The target is the daunorubicin/doxorubicin resistance ATP-binding protein DrrA, from Bacillota.

Target sequence: MSNIIEVFNLKKSYQETAAVKDLSFTIKKGELFSLLGPNGAGKSTTIDILCTLLKPDGGEVKINGFRAGKEDLQIKNDIGIVFQDSILDASLTVRENLYLRSKFYIKKKSRIQQAVHEAALAVSAMEYIDRPYGKLSGGQRRRADIARAMVHKPSVLFLDEPTAGLDPQVRHDVWEMILRLKEERNMTILLTTHYMEEAAVSDRIIMLDHGLVAAGGTPMELKEKYQVNTLDEVFLKVAKREEVLSCRY

Starting minibinder: MDDHRYTEEEARELVKEFYELAEAAAAGIDPPLAMIKREYVLQKLYQALKQGIDDPAVKAVFN

This is the structural model for those sequences.
């Protein structure tokens, strides 16, 4: 199995605050990989750098063999991004939003129409594809957001807090759709979340705290290592250990 | 909903901005930000078409 995302010694600071201190990890093709942690732990900074939206202060990033900072156009054409806040136009239909996005990648109208159809079908949005985005429920909007990120058939999908702001049943439904995308399309997915109990279905997890990896591994490995039943309990144990270590200095 | 009514001149300025952002992206000058801005400009141009703007340069963006 080949690594499709490779991150080595990633660093980023804002003035005197180190948002990412030294972050290394790899993601294999077809993995669902979760970055977990509280707000301010470095999740958004990390995903922005991987998406070539933010230049790091140090380290190396490769996406599908392309080096960030050198081959950004190739990376951009091969990734899909779902932001926490949507950039879809509320007055346009889902179809219209997907059509407009597709024009950046696809020249032929017939291929655009096919790409729009396939993306909407993949996220089960065909029933409301001709409804204005602003009139959709939160779950329907999230599905449309993900469809937009998929119109050009990326190898990697980045999802920033994809279930934030949704009630529990809708969060479950969105997670089930994400799992189907991963399994049925062999999609590589990196997502960020603070809902650790919902992320337990990921193949691998990194828990971020203060710009560093506090823990990493499969959900089962982490629960076994810390002898707990939930990822929330894992995080509580690693956060207490980090507090003890920082107090020593 | 966006209630703004576009004029022909505003739409032509948006076409100019659309292609300027395309040049920035191709040159590698802040290309991820340029692509996001192009998407917002494209959405505005599409709204202008829906409002009845009949400028050939605007229509050409979508052909």
């Amino acid at each position: 199995m080949s690594n499709i995302i490779e991150v080595f010694n990633l660093k980023k600071s804002y003035q005197e605050t180190a948002a990412v201190k030294d972050l290394s990890f790899t993601i294999k093709k077809g993995e669902l990989f979760s970055l977990l942690g509280p707000n301010g732990a470095g999740k958004s900074t990390t995903i922005d750098i991987l998406c070539t939206l933010l230049k790091p202060d140090g380290g190396e990033v490769k996406i599908n063999g392309f080096r960030a900072g050198k081959e950004d156009l190739q990376i951009k054409n091969d990734i899909g991004i779902v932001f926490q806040d949507s950039i879809l136009d509320a007055s346009l239909t889902v179809r219209e939003n997907l059509y407009l996005r597709s024009k950046f990648y696809i020249k032929k109208k017939s291929r655009i129409q096919q790409a729009v159809h396939e993306a909407a079908l993949a996220v089960s949005a065909m029933e409301y594809i001709d409804r204005p985005y602003g009139k959709l429920s939160g779950g329907q909007r999230r599905r449309a957001d993900i469809a937009r990120a998929m119109v050009h058939k990326p190898s990697v999908l980045f999802l920033d807090e994809p279930t934030a702001g949704l009630d529990p049943q809708v969060r479950h439904d969105v997670w089930e759709m994400i799992l189907r995308l991963k399994e049925e399309r062999n999609m590589t997915i990196l997502l960020t979340t603070h809902y650790m109990e919902e992320a337990a279905v990921s193949d691998r997890i990194i828990m971020l705290d203060h710009g560093l990896v506090a823990a990493g591994g499969t959900p089962m490995e982490l629960k076994e290592k810390y002898q707990v039943n939930t990822l929330d309990e894992v995080f509580l144990k690693v956060a207490k250990r980090e507090e003890v270590l920082s107090c020593r200095y | 909903m966006d209630d703004h009514r576009y004029t022909e001149e505003e739409a032509r300025e948006l076409v100019k901005e659309f292609y300027e952002l395309a040049e920035a992206a191709a040159a590698g000058i802040d290309p991820p930000l340029a692509m996001i801005k192009r998407e917002y400009v494209l959405q505005k141009l599409y709204q202008a078409l829906k409002q009845g703007i009949d400028d050939p340069a605007v229509k050409a963006v979508f052909n």

Every structure and outcome here is a computed prediction, and none is a laboratory measurement.

The first variant is E39Q+Y46L. Binder E39 forms salt bridges with target R101 and R148 and touches F104, while binder Y46 rests on target L92, E96 and L100. The pair is expected to hurt, and yields no reliable pose. Losing either the charge or the broad aromatic surface could be responsible.

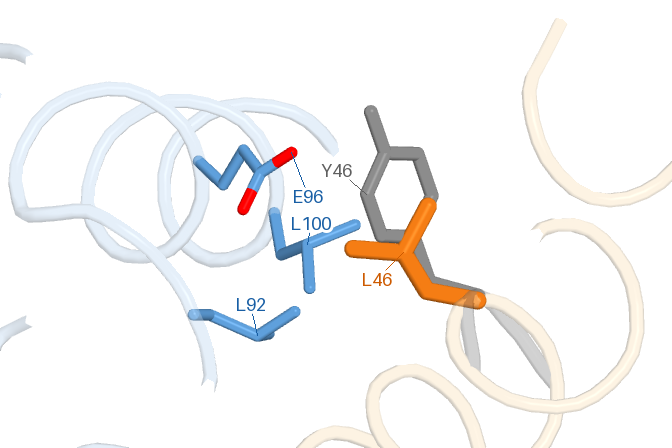
Y46L beside target L92, E96 and L100, with the old side chain gray, the new one orange and target residues blue. In every panel, a dashed line is a polar contact in that particular model; the discussion ignores those that don't recur across predictions.

P32Y replaces a proline in the binder's second helix that lies against target T52 and L53. The variant underperforms in silico, so the starting design remains the incumbent. Its placement is too uncertain for contacts to explain why.

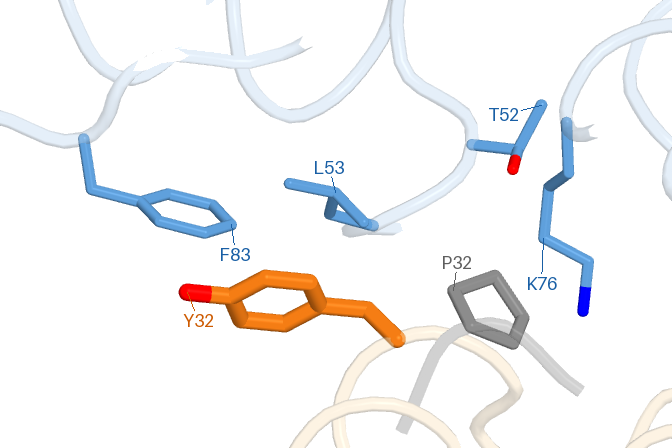
P32Y with target T52, L53, K76 and F83.

In Y40F+N63D, the outgoing tyrosine contacts target I87, and the terminal asparagine only grazes target K103. The result is a predicted loss, with no dependable pose. The effects of the missing hydroxyl and the added negative charge cannot be separated.

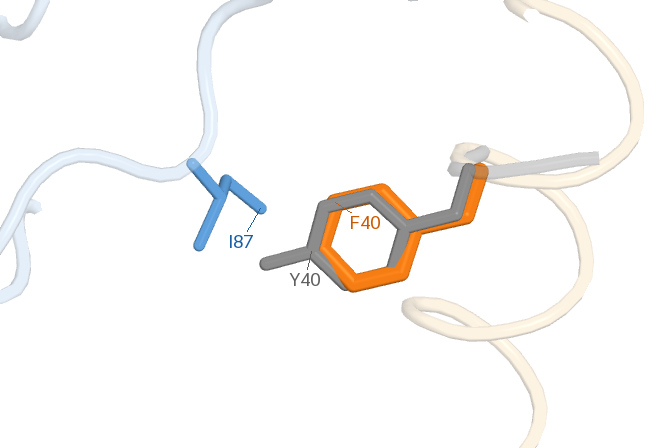
Y40F next to target I87.

Q47H exchanges a second-helix glutamine that hydrogen bonds to target S91 and leans on L92. The modelled interface improves, and this variant becomes the incumbent. Histidine keeps both contacts and also touches and hydrogen bonds to target D89, although binder Q43 loses target L100. A polar ring probably suits this loop because it can engage acid, hydroxyl and hydrocarbon together.

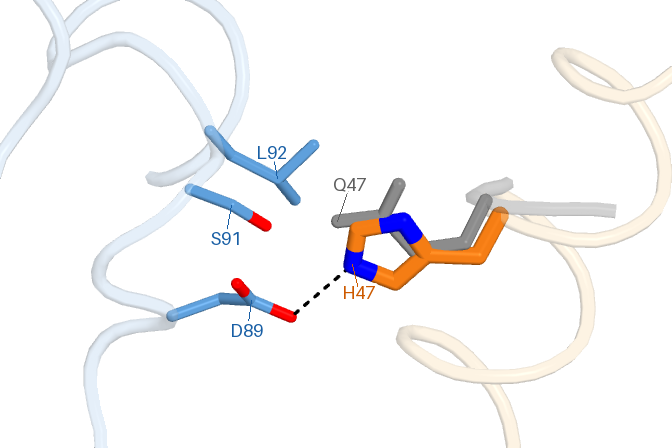
Q47H with target D89, S91 and L92.

Y40L removes a tyrosine that has no consistent target contact in the new incumbent. The variant is predicted to bind much more weakly and finds no settled pose. The contacts do not account for so large an effect.

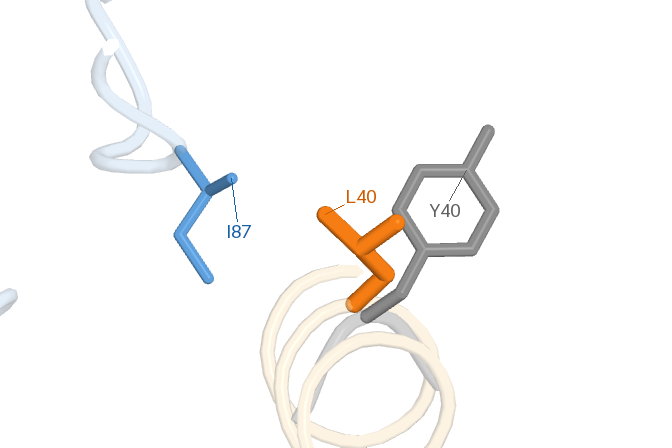
Y40L near target I87.

Binder L42, midway along the second helix, sits against target L100 and F104. Mutation L42W brings a large predicted loss. No trustworthy pose emerges, but tryptophan may be too bulky for the space beside this target helix.

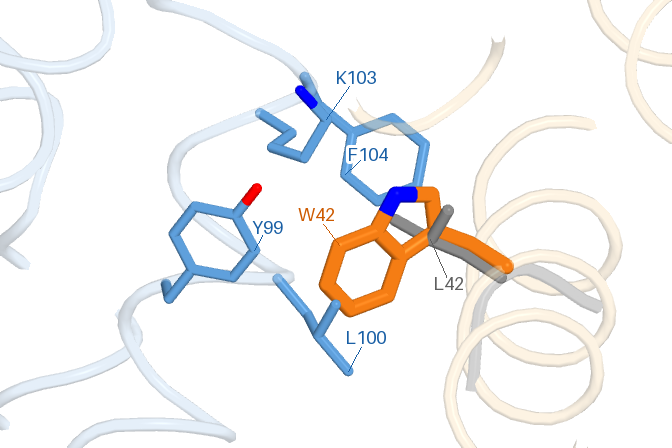
L42W with target Y99, L100, K103 and F104.

A25E alters a first-helix alanine that makes no regular contact with the target. It is expected to help and is carried forward with Q47H. The glutamate reaches target L73 and K76, forming a salt bridge with the lysine. Meanwhile, binder Y46 gains target Y99, and binder M35 loses target K76. The likely benefit is a charge pair that the short, neutral alanine cannot make.

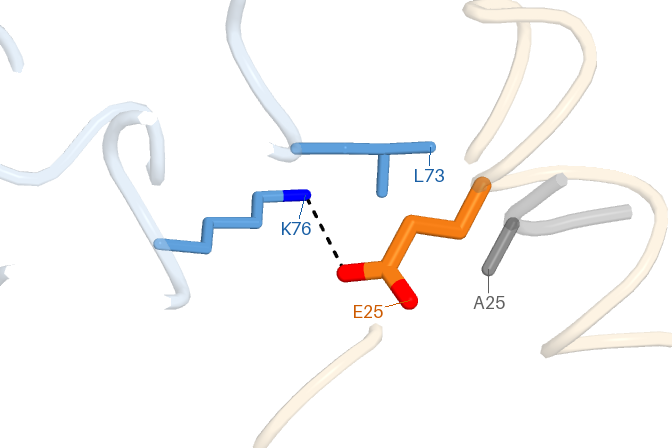
A25E beside target L73 and K76.

M35Y+L42I changes two second-helix residues: the methionine touches target L53, and the leucine touches target L100 and F104. The variant underperforms badly in silico and cannot be placed with confidence. A rigid ring may fit less well than flexible methionine, or the branching of isoleucine near the backbone may disturb helical packing.

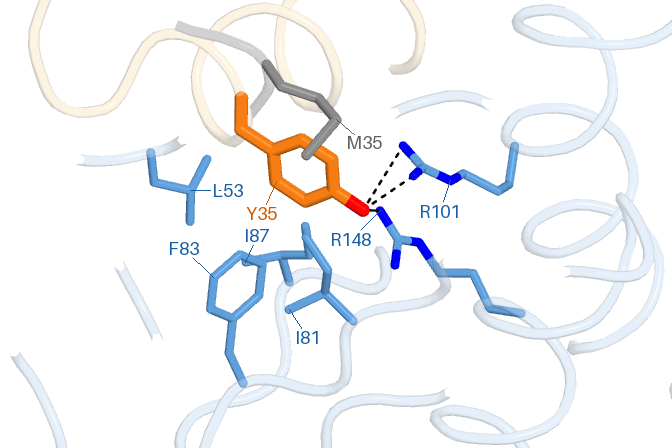
M35Y among target L53, I81, F83, I87, R101 and R148.

Next comes L33V+R38F, where the original leucine meets target L53 and the arginine lies along target F104. The modelled interface deteriorates sharply. The binder adopts a different pose, with its V33 against target L73 and K76 and its F38 lacking a stable partner. The shift suggests that at least one of the original residues helps set the binder's orientation.

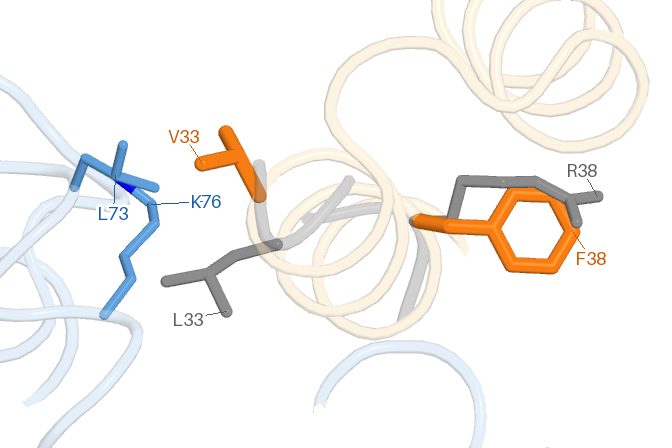
L33V+R38F with target L73 and K76, the earlier binder overlaid on the variant's pose.

L33V+H47Y again shortens the leucine on target L53, and replaces the histidine that hydrogen bonds to target D89 and S91 and touches L92. This combination is expected to hurt greatly, and its pose is unresolved. L33V is common to this variant and the previous one, but neither isolates its effect.

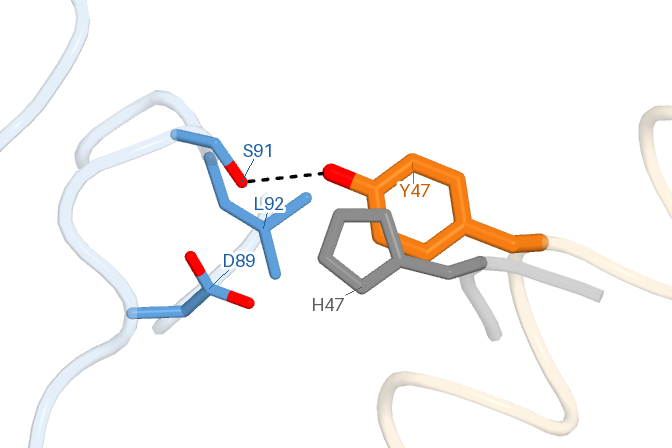
H47Y with target D89, S91 and L92.

P32Y+H47R replaces a proline that now only brushes target L53, along with the same histidine on target D89, S91 and L92. The variant is predicted to bind far more tightly and takes over as the incumbent. Binder Y32 nestles against target L53, K76, I79 and I81 and hydrogen bonds to R101. Binder R47 contacts target L92 and forms a salt bridge with D89. Elsewhere, binder P31 gains target D72, L73 and K76, while binder E25, D30 and I36 lose their contacts with target L73, K76 and I87, respectively.

Both the well-packed ring and the new charge pair are plausible contributors, so neither can take sole credit. P32Y alone is a predicted loss in the starting design, which suggests that its value depends on the rest of the sequence.

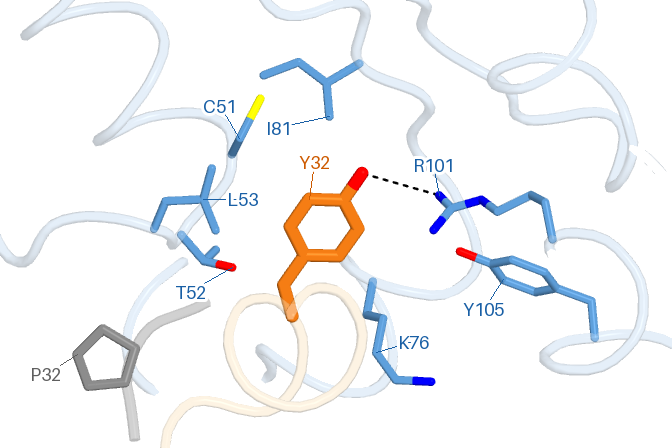
P32Y with target C51, T52, L53, K76, I81, R101 and Y105, the earlier binder overlaid on the variant's pose.

E39I puts a hydrophobic residue in place of the glutamate that pairs with target R101 and R148 and touches F104. A steep predicted loss follows, without a credible pose. Isoleucine cannot balance the arginines, and the result for E39Q+Y46L is also consistent with a need for negative charge here.

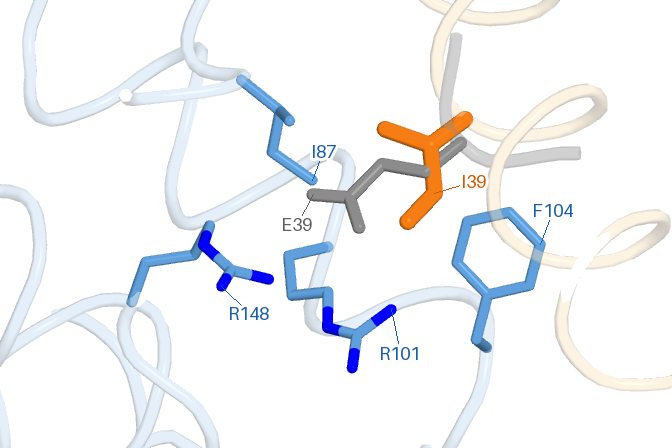
E39I with target I87, R101, F104 and R148.

Binder I36 fits against target L53 and F83. With I36P, the modelled interface deteriorates markedly. The proline holds no lasting contact, binder E25 loses its packing and salt bridge with target K76, and binder P31 leaves target D72. Proline offers less hydrophobic surface and lacks a backbone amide hydrogen, so it may also distort the second helix.

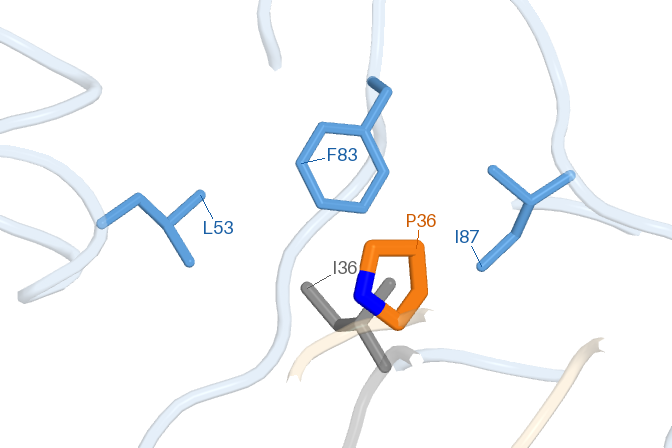
I36P beside target L53, F83 and I87.

In M35F+L42F, the methionine being replaced now contacts target K76, F104 and Y105, and the leucine still contacts target L100 and F104. The variant underperforms in silico by a wide margin. Both rings retain these partners, and binder F42 adds target K103. Binder Y32 also gains target C51, and binder Q43 hydrogen bonds to target R148. However, binder E25 and P31 no longer pack against target K76, and P31 also loses target D72. The larger side chains may lever that edge of the interface away, although the contacts give no clear explanation.

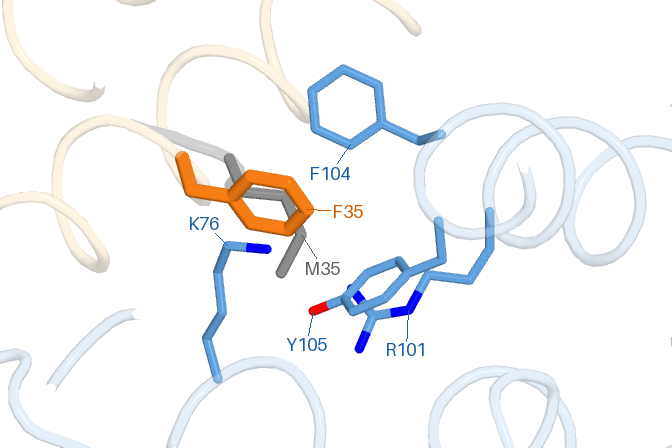
M35F with target K76, R101, F104 and Y105.

Q43M+F62W changes a glutamine that hydrogen bonds to the backbone of target I87 and touches D89 and L100, plus a third-helix phenylalanine resting on target L100 and K103. Much weaker binding is predicted, with no well-defined pose. Methionine cannot reproduce that hydrogen bond and tryptophan may crowd its site, so either could be the cause.

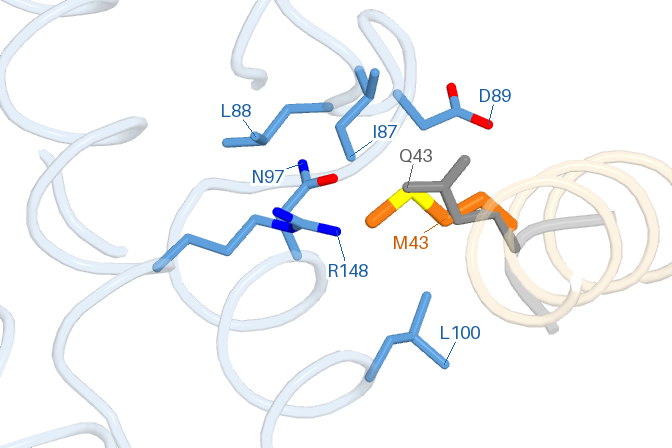
Q43M among target I87, L88, D89, N97, L100 and R148.

The best design overall carries A25E+P32Y+Q47R relative to the start, which it far outperforms in silico, and its interface is predicted with confidence.

Final sequence: MDDHRYTEEEARELVKEFYELAEAEAAGIDPYLAMIKREYVLQKLYRALKQGIDDPAVKAVFN

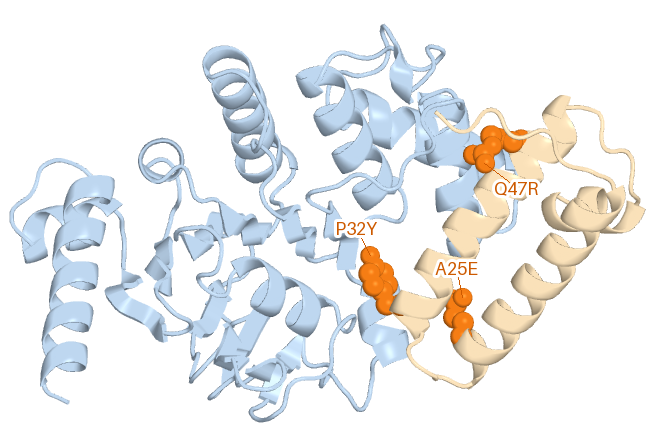
The final complex, with the target pale blue, the binder pale orange and the side chains from A25E+P32Y+Q47R as orange spheres.

Against DrrA, the predictions favor a binder whose second helix carries most of the interface, combining matched charges with closely fitted hydrophobic side chains. Acidic residues suit binder position 39, facing target R101 and R148, and position 25, facing target K76. Basic binder residues R47 and K50 complement target D89 and E96, while the amide of binder Q43 engages the backbone of target I87.

Binder L33 and I36 cover target L53, and binder F18, M35, R38 and L42 gather around target F104. The rings of binder Y46 and F62 lie on target L100. Tyrosine at binder position 32 is favored in the company of E25 and R47.

The predictions argue against removing the charge at binder position 39, enlarging L42 or placing proline at 36. They also favor keeping Y40, despite its sparse contacts. Changes at binder positions 33, 35, 38, 43, 46, 62 and 63 appear only in unfavorable pairs, so their individual effects remain uncertain.